# Mutating a nanobody against a Bacteroidales Fic family protein

The target is a Fic family protein from Bacteroidales: MLIQKMEDSYMTMRDMADVCDIKDLKYFRESYIIPPLEDELIERLYSNQPKHPKQKYRLTEAAKEWLTGKN

The starting nanobody, numbered sequentially along its chain rather than by an antibody scheme: QVQLVESGGGSVQAGGSLRLSCAASGQTLRIIGMGWFRQAPGKEREGVAALFSGGPLTYYADSVKGRFTVSLDNAKNTVYLQMNSLKPEDTALYYCAAGVKRRGSKSRPLPVDYWGQGTQVTVSA

In silico complex, binder last:
């Protein structure tokens, strides 16, 4: 599962799409990258450079806290 | 306000299956995460399985991977947990949980906002 692979690791969009077996990267970005970024469930490695050529994503602390049930 | 009502708990022998249901009602907010947590006596509550950001992102704890499946029936506003190949260590009180969208503040995490009452699952050897 994608989230399990991401737990403490940064991943490129290509790596994430491969884990999900999704070939259409436009669809993947629109469905798996943009909504979780907006919901603050994932975060960029290079937050000051959104278009960084080696950009990666990981779970935020908020998402990890949700998974542990620490409310 | 959202109300979460669990059902489907019970007792089963090891190797058996159960399906938990959690019906959500009264929701006027966008739910961004729904899932299942469990707590065994003397242990901390732990996440079991969840769906995030409209459904494509799923999470499973390592201890349940390959055995449990979380799914959503949008028509019934119901999330399910299919539990197969049950083990005695799966014995716990299982809670449905939901988080809703916060306004765009990045200083506040997206915690669980709503909890169900819990449904007991007991797996005997």
């Amino acid at each position: 599962m994608l989230i399990q692979k991401m737990e403490d690791s940064y991943m490129t969009m290509r790596d994430m799409a491969d884990v999900c077996d999704i070939k259409d990267l436009k669809y993947f970005r629109e469905s798996y990258i943009i909504p979780p970024l907006e919901d603050e469930l994932i975060e960029r490695l290079y937050s000051n450079q959104p278009k960084h050529p080696k950009q990666k994503y990981r779970l935020t602390e908020a998402a990890k806290e949700w998974l542990t049930g620490k409310n | 306000q959202v109300q979460l009502v669990e059902s489907g708990g019970g007792s089963v022998q090891a190797g058996g299956s159960l399906r938990l249901s959690c019906a959500a009602s009264g929701q006027t907010l966008r739910i961004i995460g729904m899932g299942w947590f469990r707590q065994a006596p003397g242990k901390e509550r732990e996440g079991v399985a969840a769906l995030f950001s409209g459904g494509p992102l799923t999470y499973y704890a390592d201890s349940v991977k390959g055995r449990f499946t979380v799914s959503l029936d949008n028509a019934k506003n119901t999330v399910y947990l299919q539990m197969n190949s049950l083990k005695p260590e799966d014995t716990a009180l299982y809670y449905c949980a939901a988080g809703v969208k916060r306004r765009g503040s990045k200083s506040r995490p997206l915690p669980v906002d709503y909890w169900g009452q819990g449904t007991q699952v007991t797996v005997s050897a």

All structures and binding outcomes here are computed predictions, and none has been measured.

## 1. Y59→F

Y59→F, in the binder's CDR2, is predicted to leave binding about the same. The mutation removes a hydroxyl and keeps the aromatic ring. Neither version has a reliable placement on the target, so there are no contacts to compare, and the starting design stays.

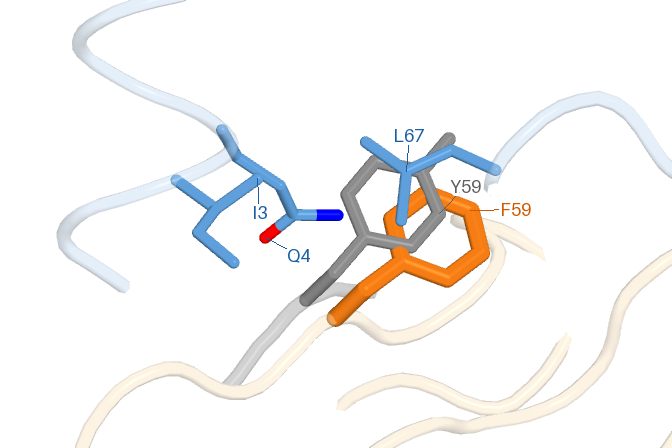
Y59→F with target I3, Q4 and L67, showing the old side chain in gray, the new one in orange and the target's residues in blue. Each close-up shows one of several predicted models, with close polar atoms joined by dashes; a bond that most other predictions lack is treated as absent in the text.

## 2. P111→V + D113→G

This CDR3 candidate is expected to be a much stronger binder. The nanobody now settles into a defined position, where V111 rests against target A62 and W66 and its backbone hydrogen-bonds to target N71. G113 only grazes target W66 and N71.

Valine offers a nonpolar surface and a backbone NH that proline lacks, while glycine removes a charge and adds flexibility. Either could matter, and both are carried forward in the best design so far.

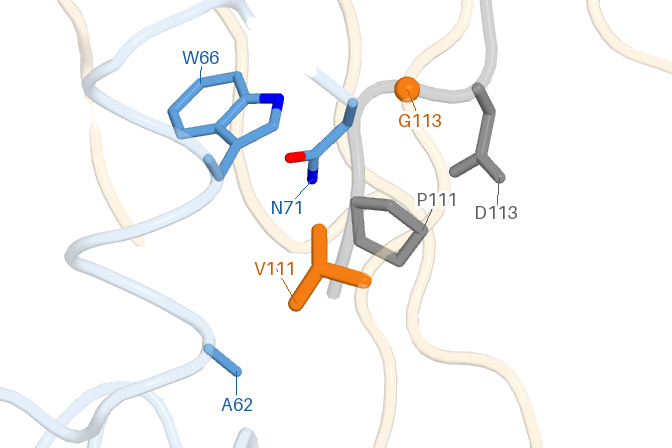
P111→V + D113→G with target A62, W66 and N71.

## 3. S53→Y + P56→D

Together, these CDR2 mutations are predicted to weaken binding. Y53 keeps the serine's packing on target P35 and P36 and its hydrogen bond to target D39. Binder P56 lay against target S31 and Y32, but aspartate retains only Y32.

Binder L110 gains target W66, while binder F37 loses target L67 and binder F52 loses target L59 and A63. The local changes cast more suspicion on the aspartate, though this pair alone cannot assign blame.

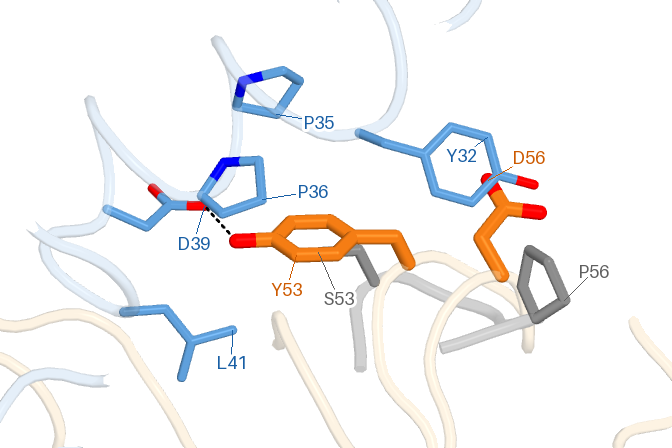
S53→Y + P56→D with target Y32, P35, P36 and D39, the old binder laid onto the new pose.

## 4. F52→L + T58→I

The prediction is that F52→L + T58→I is harmless but brings no gain. Binder F52 covers a hydrophobic patch formed by target I3, L41, L59, A63, W66 and L67. The smaller leucine keeps I3, L41 and W66, which suggests that the full reach of the ring is dispensable. Binder residue 58 brushes target I3 as threonine, and M1 too as isoleucine. The pair is not kept.

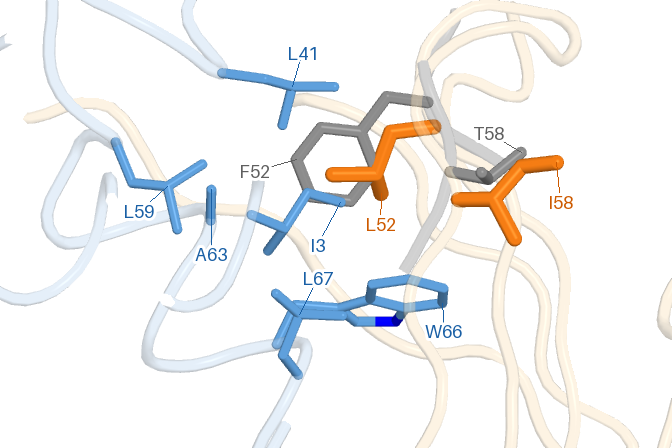
F52→L + T58→I with target I3, L41, L59, A63, W66 and L67.

## 5. I32→T

In CDR1, I32→T is predicted to impair binding. The isoleucine packs against target D39 and L41, whereas threonine reaches only D39. Binder F52, K65 and V111 also lose contact with target L59, M1 and W66, respectively. A shorter, more polar side chain is probably a poor partner for the target's leucine.

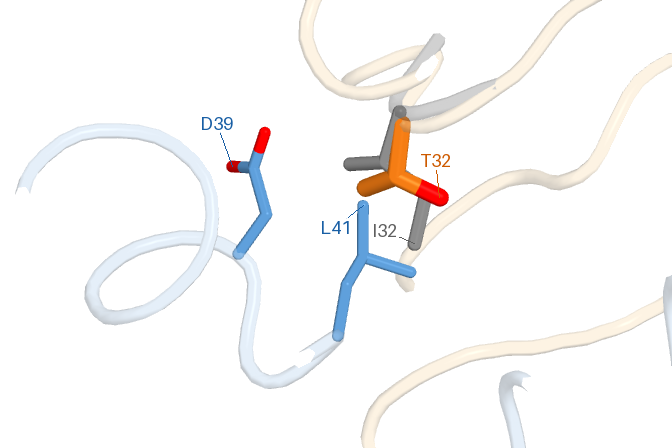
I32→T with target D39 and L41.

## 6. P56→M

P56→M is expected to give a far weaker binder. The proline sat against target S31 and Y32, but with methionine the nanobody has no dependable placement at all. Both residues are nonpolar, so the likelier problem is shape: a long, flexible chain may not fit where a compact ring did.

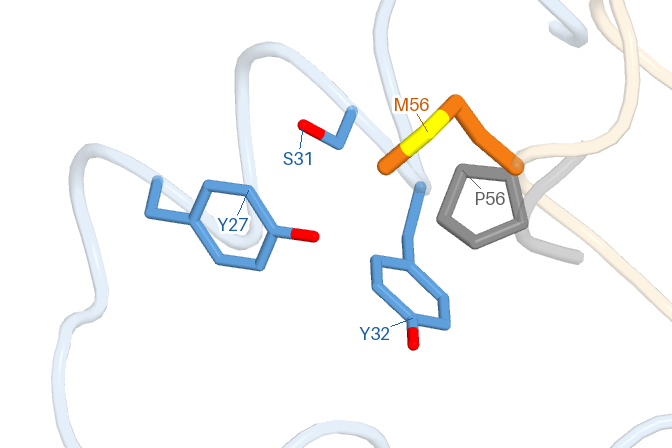
P56→M with target Y27, S31 and Y32, the variant laid onto the earlier design's pose.

## 7. A98→L + G113→Q

Predicted binding is essentially unchanged by these CDR3 mutations. Binder residue 98 only skims target W66 in either form. Q113 does more than glycine did, packing against target W66 and N71 and hydrogen-bonding to the W66 backbone.

Binder S53 adds a hydrogen bond to the backbone of target P35, while binder F52 loses target A63. Extra contacts need not add up to a better design, and neither mutation is retained.

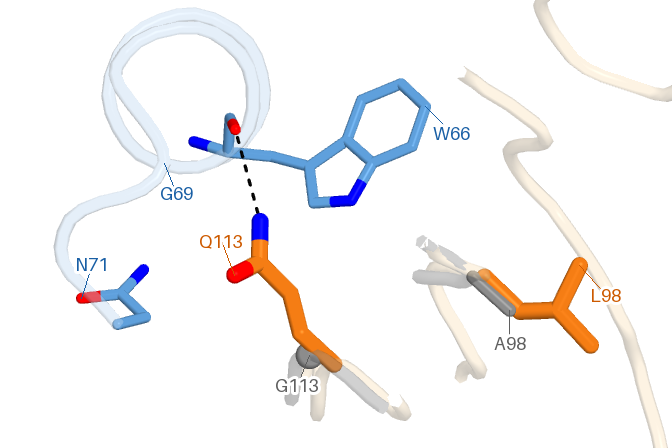
A98→L + G113→Q with target W66, G69 and N71.

## 8. Y59→E

Y59→E is predicted to be harmful. In the best design so far, the tyrosine lies against target I3, Q4 and L67. Glutamate makes no lasting contact, and the neighboring binder Y60 loses its backbone hydrogen bond to target Q4. This largely nonpolar surface seems to suit a broad ring better than a carboxylate, which is costly to remove from water.

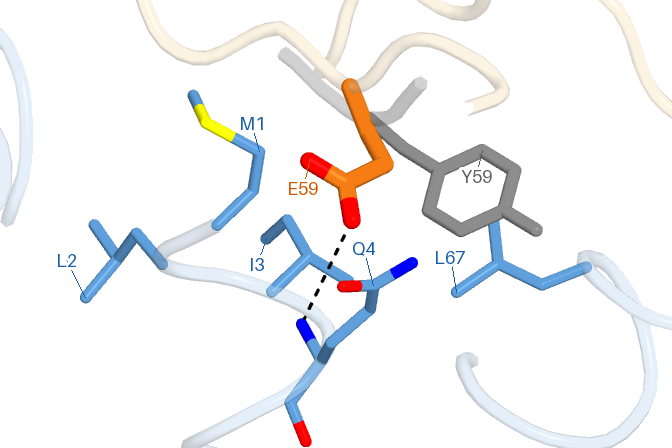
Y59→E with target M1, L2, I3, Q4 and L67.

## 9. S53→T

Although it adds just a methyl group, S53→T is predicted to weaken binding sharply. Serine packs on target P35 and P36 and hydrogen-bonds to D39, and threonine sustains none of this. Binder P56, K65 and W115 also part from target S31, M1 and G69, respectively.

Size alone cannot explain it, since tyrosine kept the local contacts in candidate 3. Branching next to the backbone may be what this position resists.

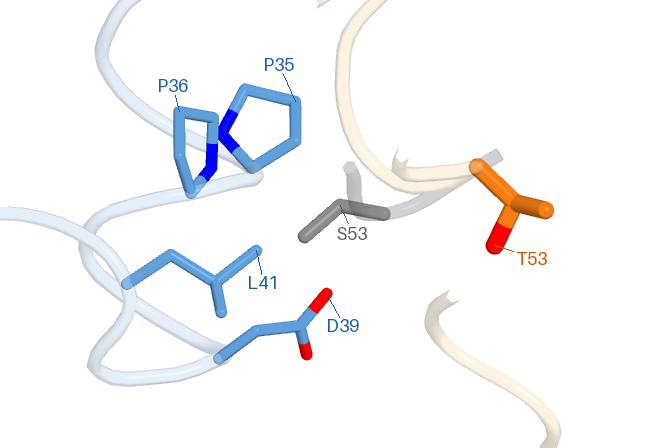
S53→T with target P35, P36, D39 and L41.

## 10. I32→D + G113→P

This combination is predicted to be very harmful. No convincing complex remains, so the packing of binder I32 on target D39 and L41 is gone, as is the light touch of binder G113 on target W66 and N71. Aspartate would put a negative charge beside the target's D39, and proline would constrain the CDR3 backbone. Either could be responsible.

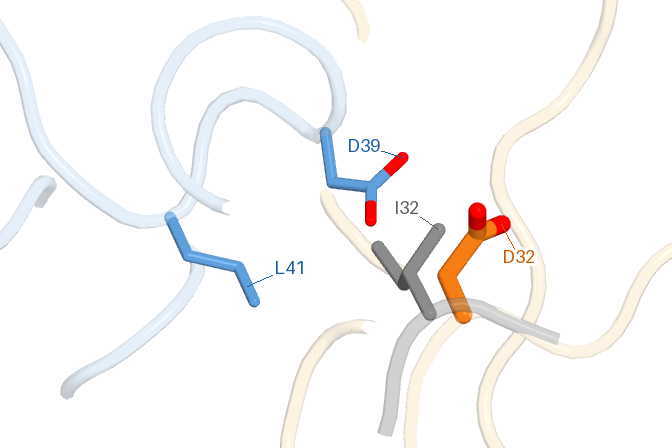
I32→D with target D39 and L41.

## 11. P56→D

On its own, P56→D is predicted to impair binding severely. As in candidate 3, aspartate keeps target Y32 and loses S31, and binder F52 slips off target L59 and A63. Replacing the compact, nonpolar ring with a charge may disturb how CDR2 sits. The setback was smaller with S53→Y present, so that tyrosine may have partly compensated.

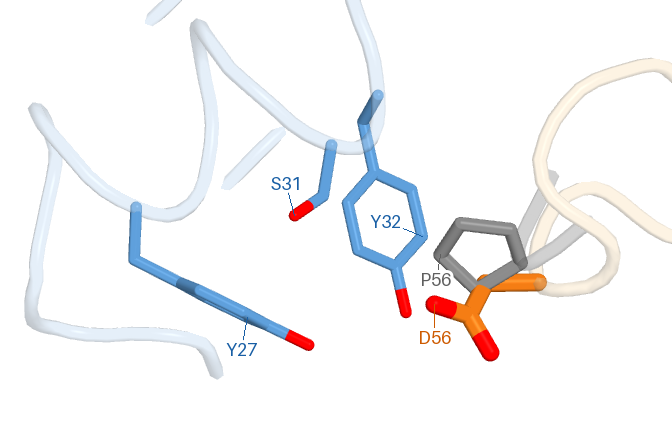
P56→D with target Y27, S31 and Y32.

## 12. G35→A + K101→I

A weaker binder is expected from G35→A + K101→I. In CDR1, alanine turns a glancing contact with target W66 into packing. In CDR3, isoleucine gives up the lysine's packing and salt bridge with target E40, and only brushes D39 and E40.

Binder R103 and R108 form salt bridges with target E40 and E65, but binder A50 loses target W66 and binder F52 loses target L59 and A63. The cost could come from the missing charge or from crowding around the tryptophan.

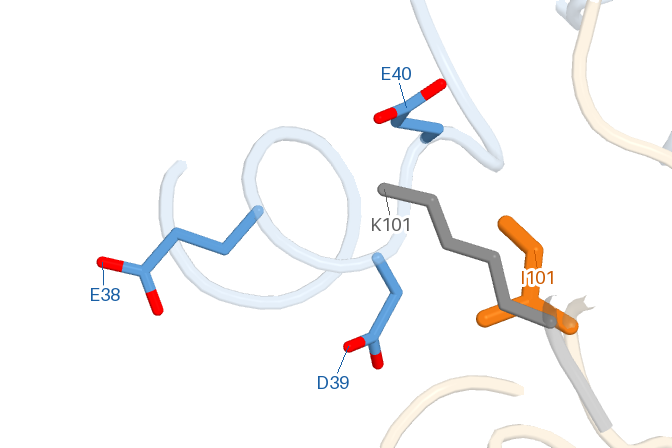
K101→I with target E38, D39 and E40.

## 13. I32→T + L57→V

Predicted binding weakens greatly with this pair, and the nanobody can no longer be placed with confidence. Binder I32 had packed on target D39 and L41, and binder L57 on target L2, I3, Y32 and P36. I32→T alone did less damage, so valine appears to add to it, perhaps because it is too short to span that surface.

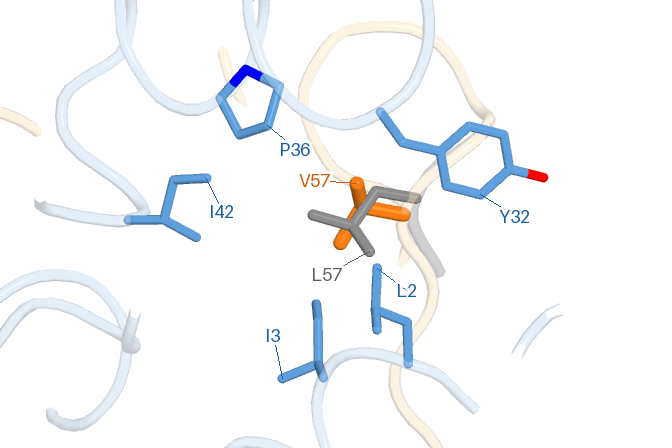
L57→V with target L2, I3, Y32, P36 and I42.

## 14. L57→W

L57→W is also predicted to impair binding. Tryptophan keeps target L2, I3 and P36, extends to M6, M16 and I42, and trades packing on Y32 for a hydrogen bond to its backbone. Binder K65 gains target Q4.

However, binder F52 loses target L59 and binder P56 loses target S31. The large ring may win its contacts by displacing its neighbors, which would make leucine's intermediate size the better fit.

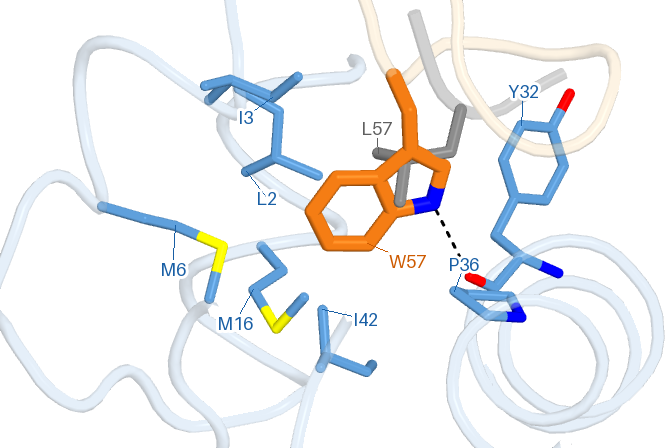
L57→W with target L2, I3, M6, M16, Y32, P36 and I42.

## 15. G55→T + P56→F

This CDR2 candidate is expected to be a much weaker binder. Glycine's faint contact with target S31 disappears with threonine, and F56 holds target Y32 but not S31. Binder V112 gains target W66, while binder I32, F52 and K65 lose target L41, L59 and M1, respectively.

The result fits a dislike of bulk at binder position 56, although losing the glycine may also strain the loop.

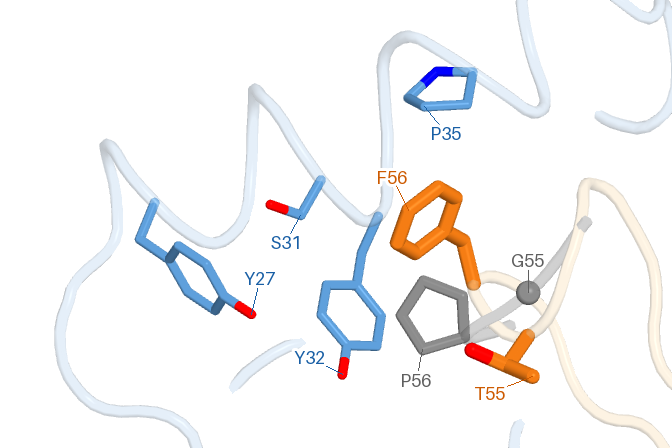
G55→T + P56→F with target Y27, S31, Y32 and P35.

## 16. S53→N + G113→E

These mutations are predicted to be harmful. N53 keeps target P36 but loses P35 and the hydrogen bond to D39, and E113 makes no stable contact where glycine grazed target W66 and N71.

The whole binder shifts. Its P56 meets target C20 and its L57 meets target I42 and L59, while its R30 loses a salt bridge to target D39, and its F37 and F52 leave target G69 and I3. Which mutation drives the movement is unresolved.

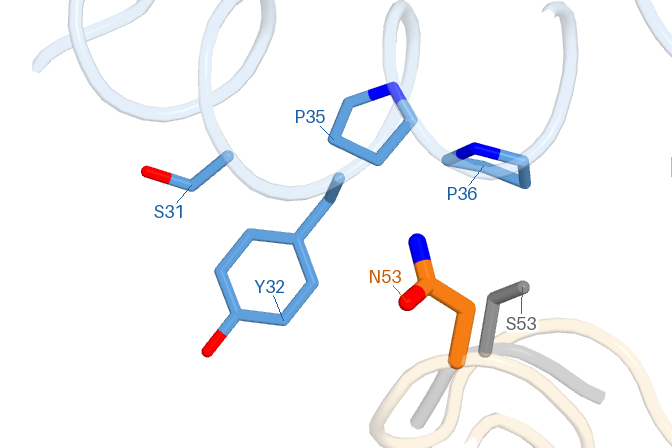
S53→N with target S31, Y32, P35 and P36, the old binder laid onto the new pose.

## 17. G33→A

G33→A, in CDR1, is predicted to strengthen binding. Glycine scarcely reached target W66, whereas the alanine methyl packs against it, and binder R108 gains a salt bridge with target E65. The methyl probably fills a small gap beside the indole ring and may also steady the backbone. This candidate becomes the best design so far.

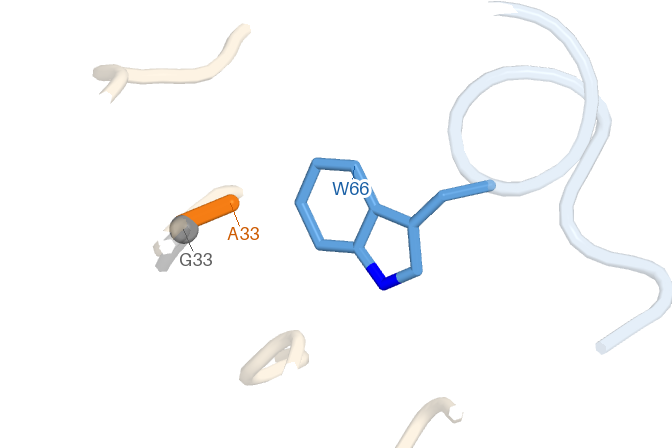
G33→A with target W66.

## 18. F52→L + P56→A

With A33 in place, F52→L + P56→A is predicted to improve binding. L52 keeps target L41 and W66 and releases I3, L59 and L67. A56 keeps target Y32, exchanges S31 for P36, and makes a backbone-to-backbone hydrogen bond with target M1.

Binder T58 also pairs with the M1 backbone. Binder L57 leaves target Y32 and gains M1 and I42, while binder K65 loses M1. Alanine stays small and has the backbone NH that proline lacks, which may let CDR2 lie along the target's N-terminus. F52→L gave no gain in the pair of candidate 4, but neither mutation is isolated here, so they share the credit and both are kept.

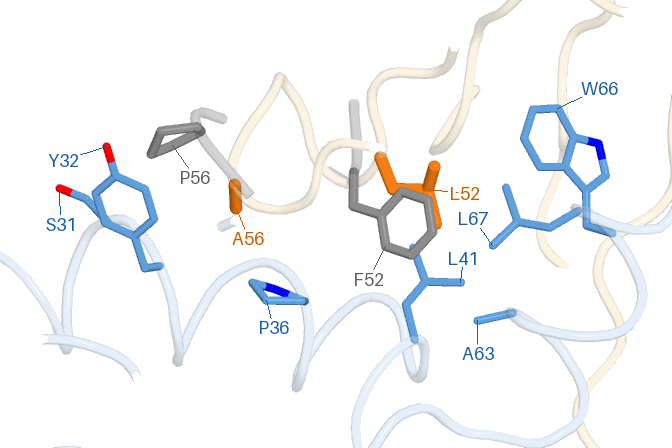
F52→L + P56→A with target S31, Y32, P36, L41, A63, W66 and L67.

## The best design and what the target favors

Candidate 18 is the best overall, carrying G33→A + F52→L + P56→A + P111→V + D113→G. It has a confidently modelled interface and is expected to be a much stronger binder than the starting nanobody.

Its sequence is: QVQLVESGGGSVQAGGSLRLSCAASGQTLRIIAMGWFRQAPGKEREGVAALLSGGALTYYADSVKGRFTVSLDNAKNTVYLQMNSLKPEDTALYYCAAGVKRRGSKSRPLVVGYWGQGTQVTVSA

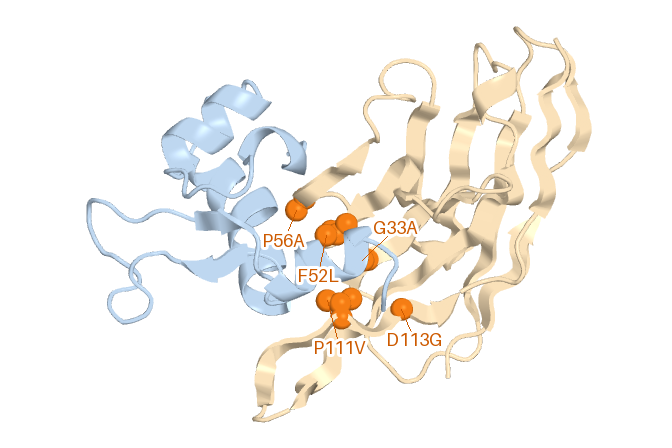
The final complex, with the target in pale blue, the binder in pale orange and the side chains that differ from the start as orange spheres.

The predictions favor a closely fitted nonpolar center. Target W66 is surrounded by binder A33, F37, A50, L52 and V111, and target L41 is covered by binder I32 and L52. Near the target's N-terminus, they favor a small residue at binder position 56, leucine at 57 and an aromatic ring at 59, with backbone hydrogen bonds from binder A56, T58 and Y60.

Around this center, the modelled binder uses S53 to hydrogen-bond to target D39 while fitting against P35 and P36. Its positive charges meet the target's acidic residues: binder R30 pairs with D39, K101 and R103 with E40, and R108 with E65.

The predictions argue against polar replacements for binder I32, threonine at 53, long, bulky or charged side chains at 56, and glutamate at 59. They also disfavor tryptophan and probably valine at 57, since an appropriate fit there appears to matter more than the amount of surface touched.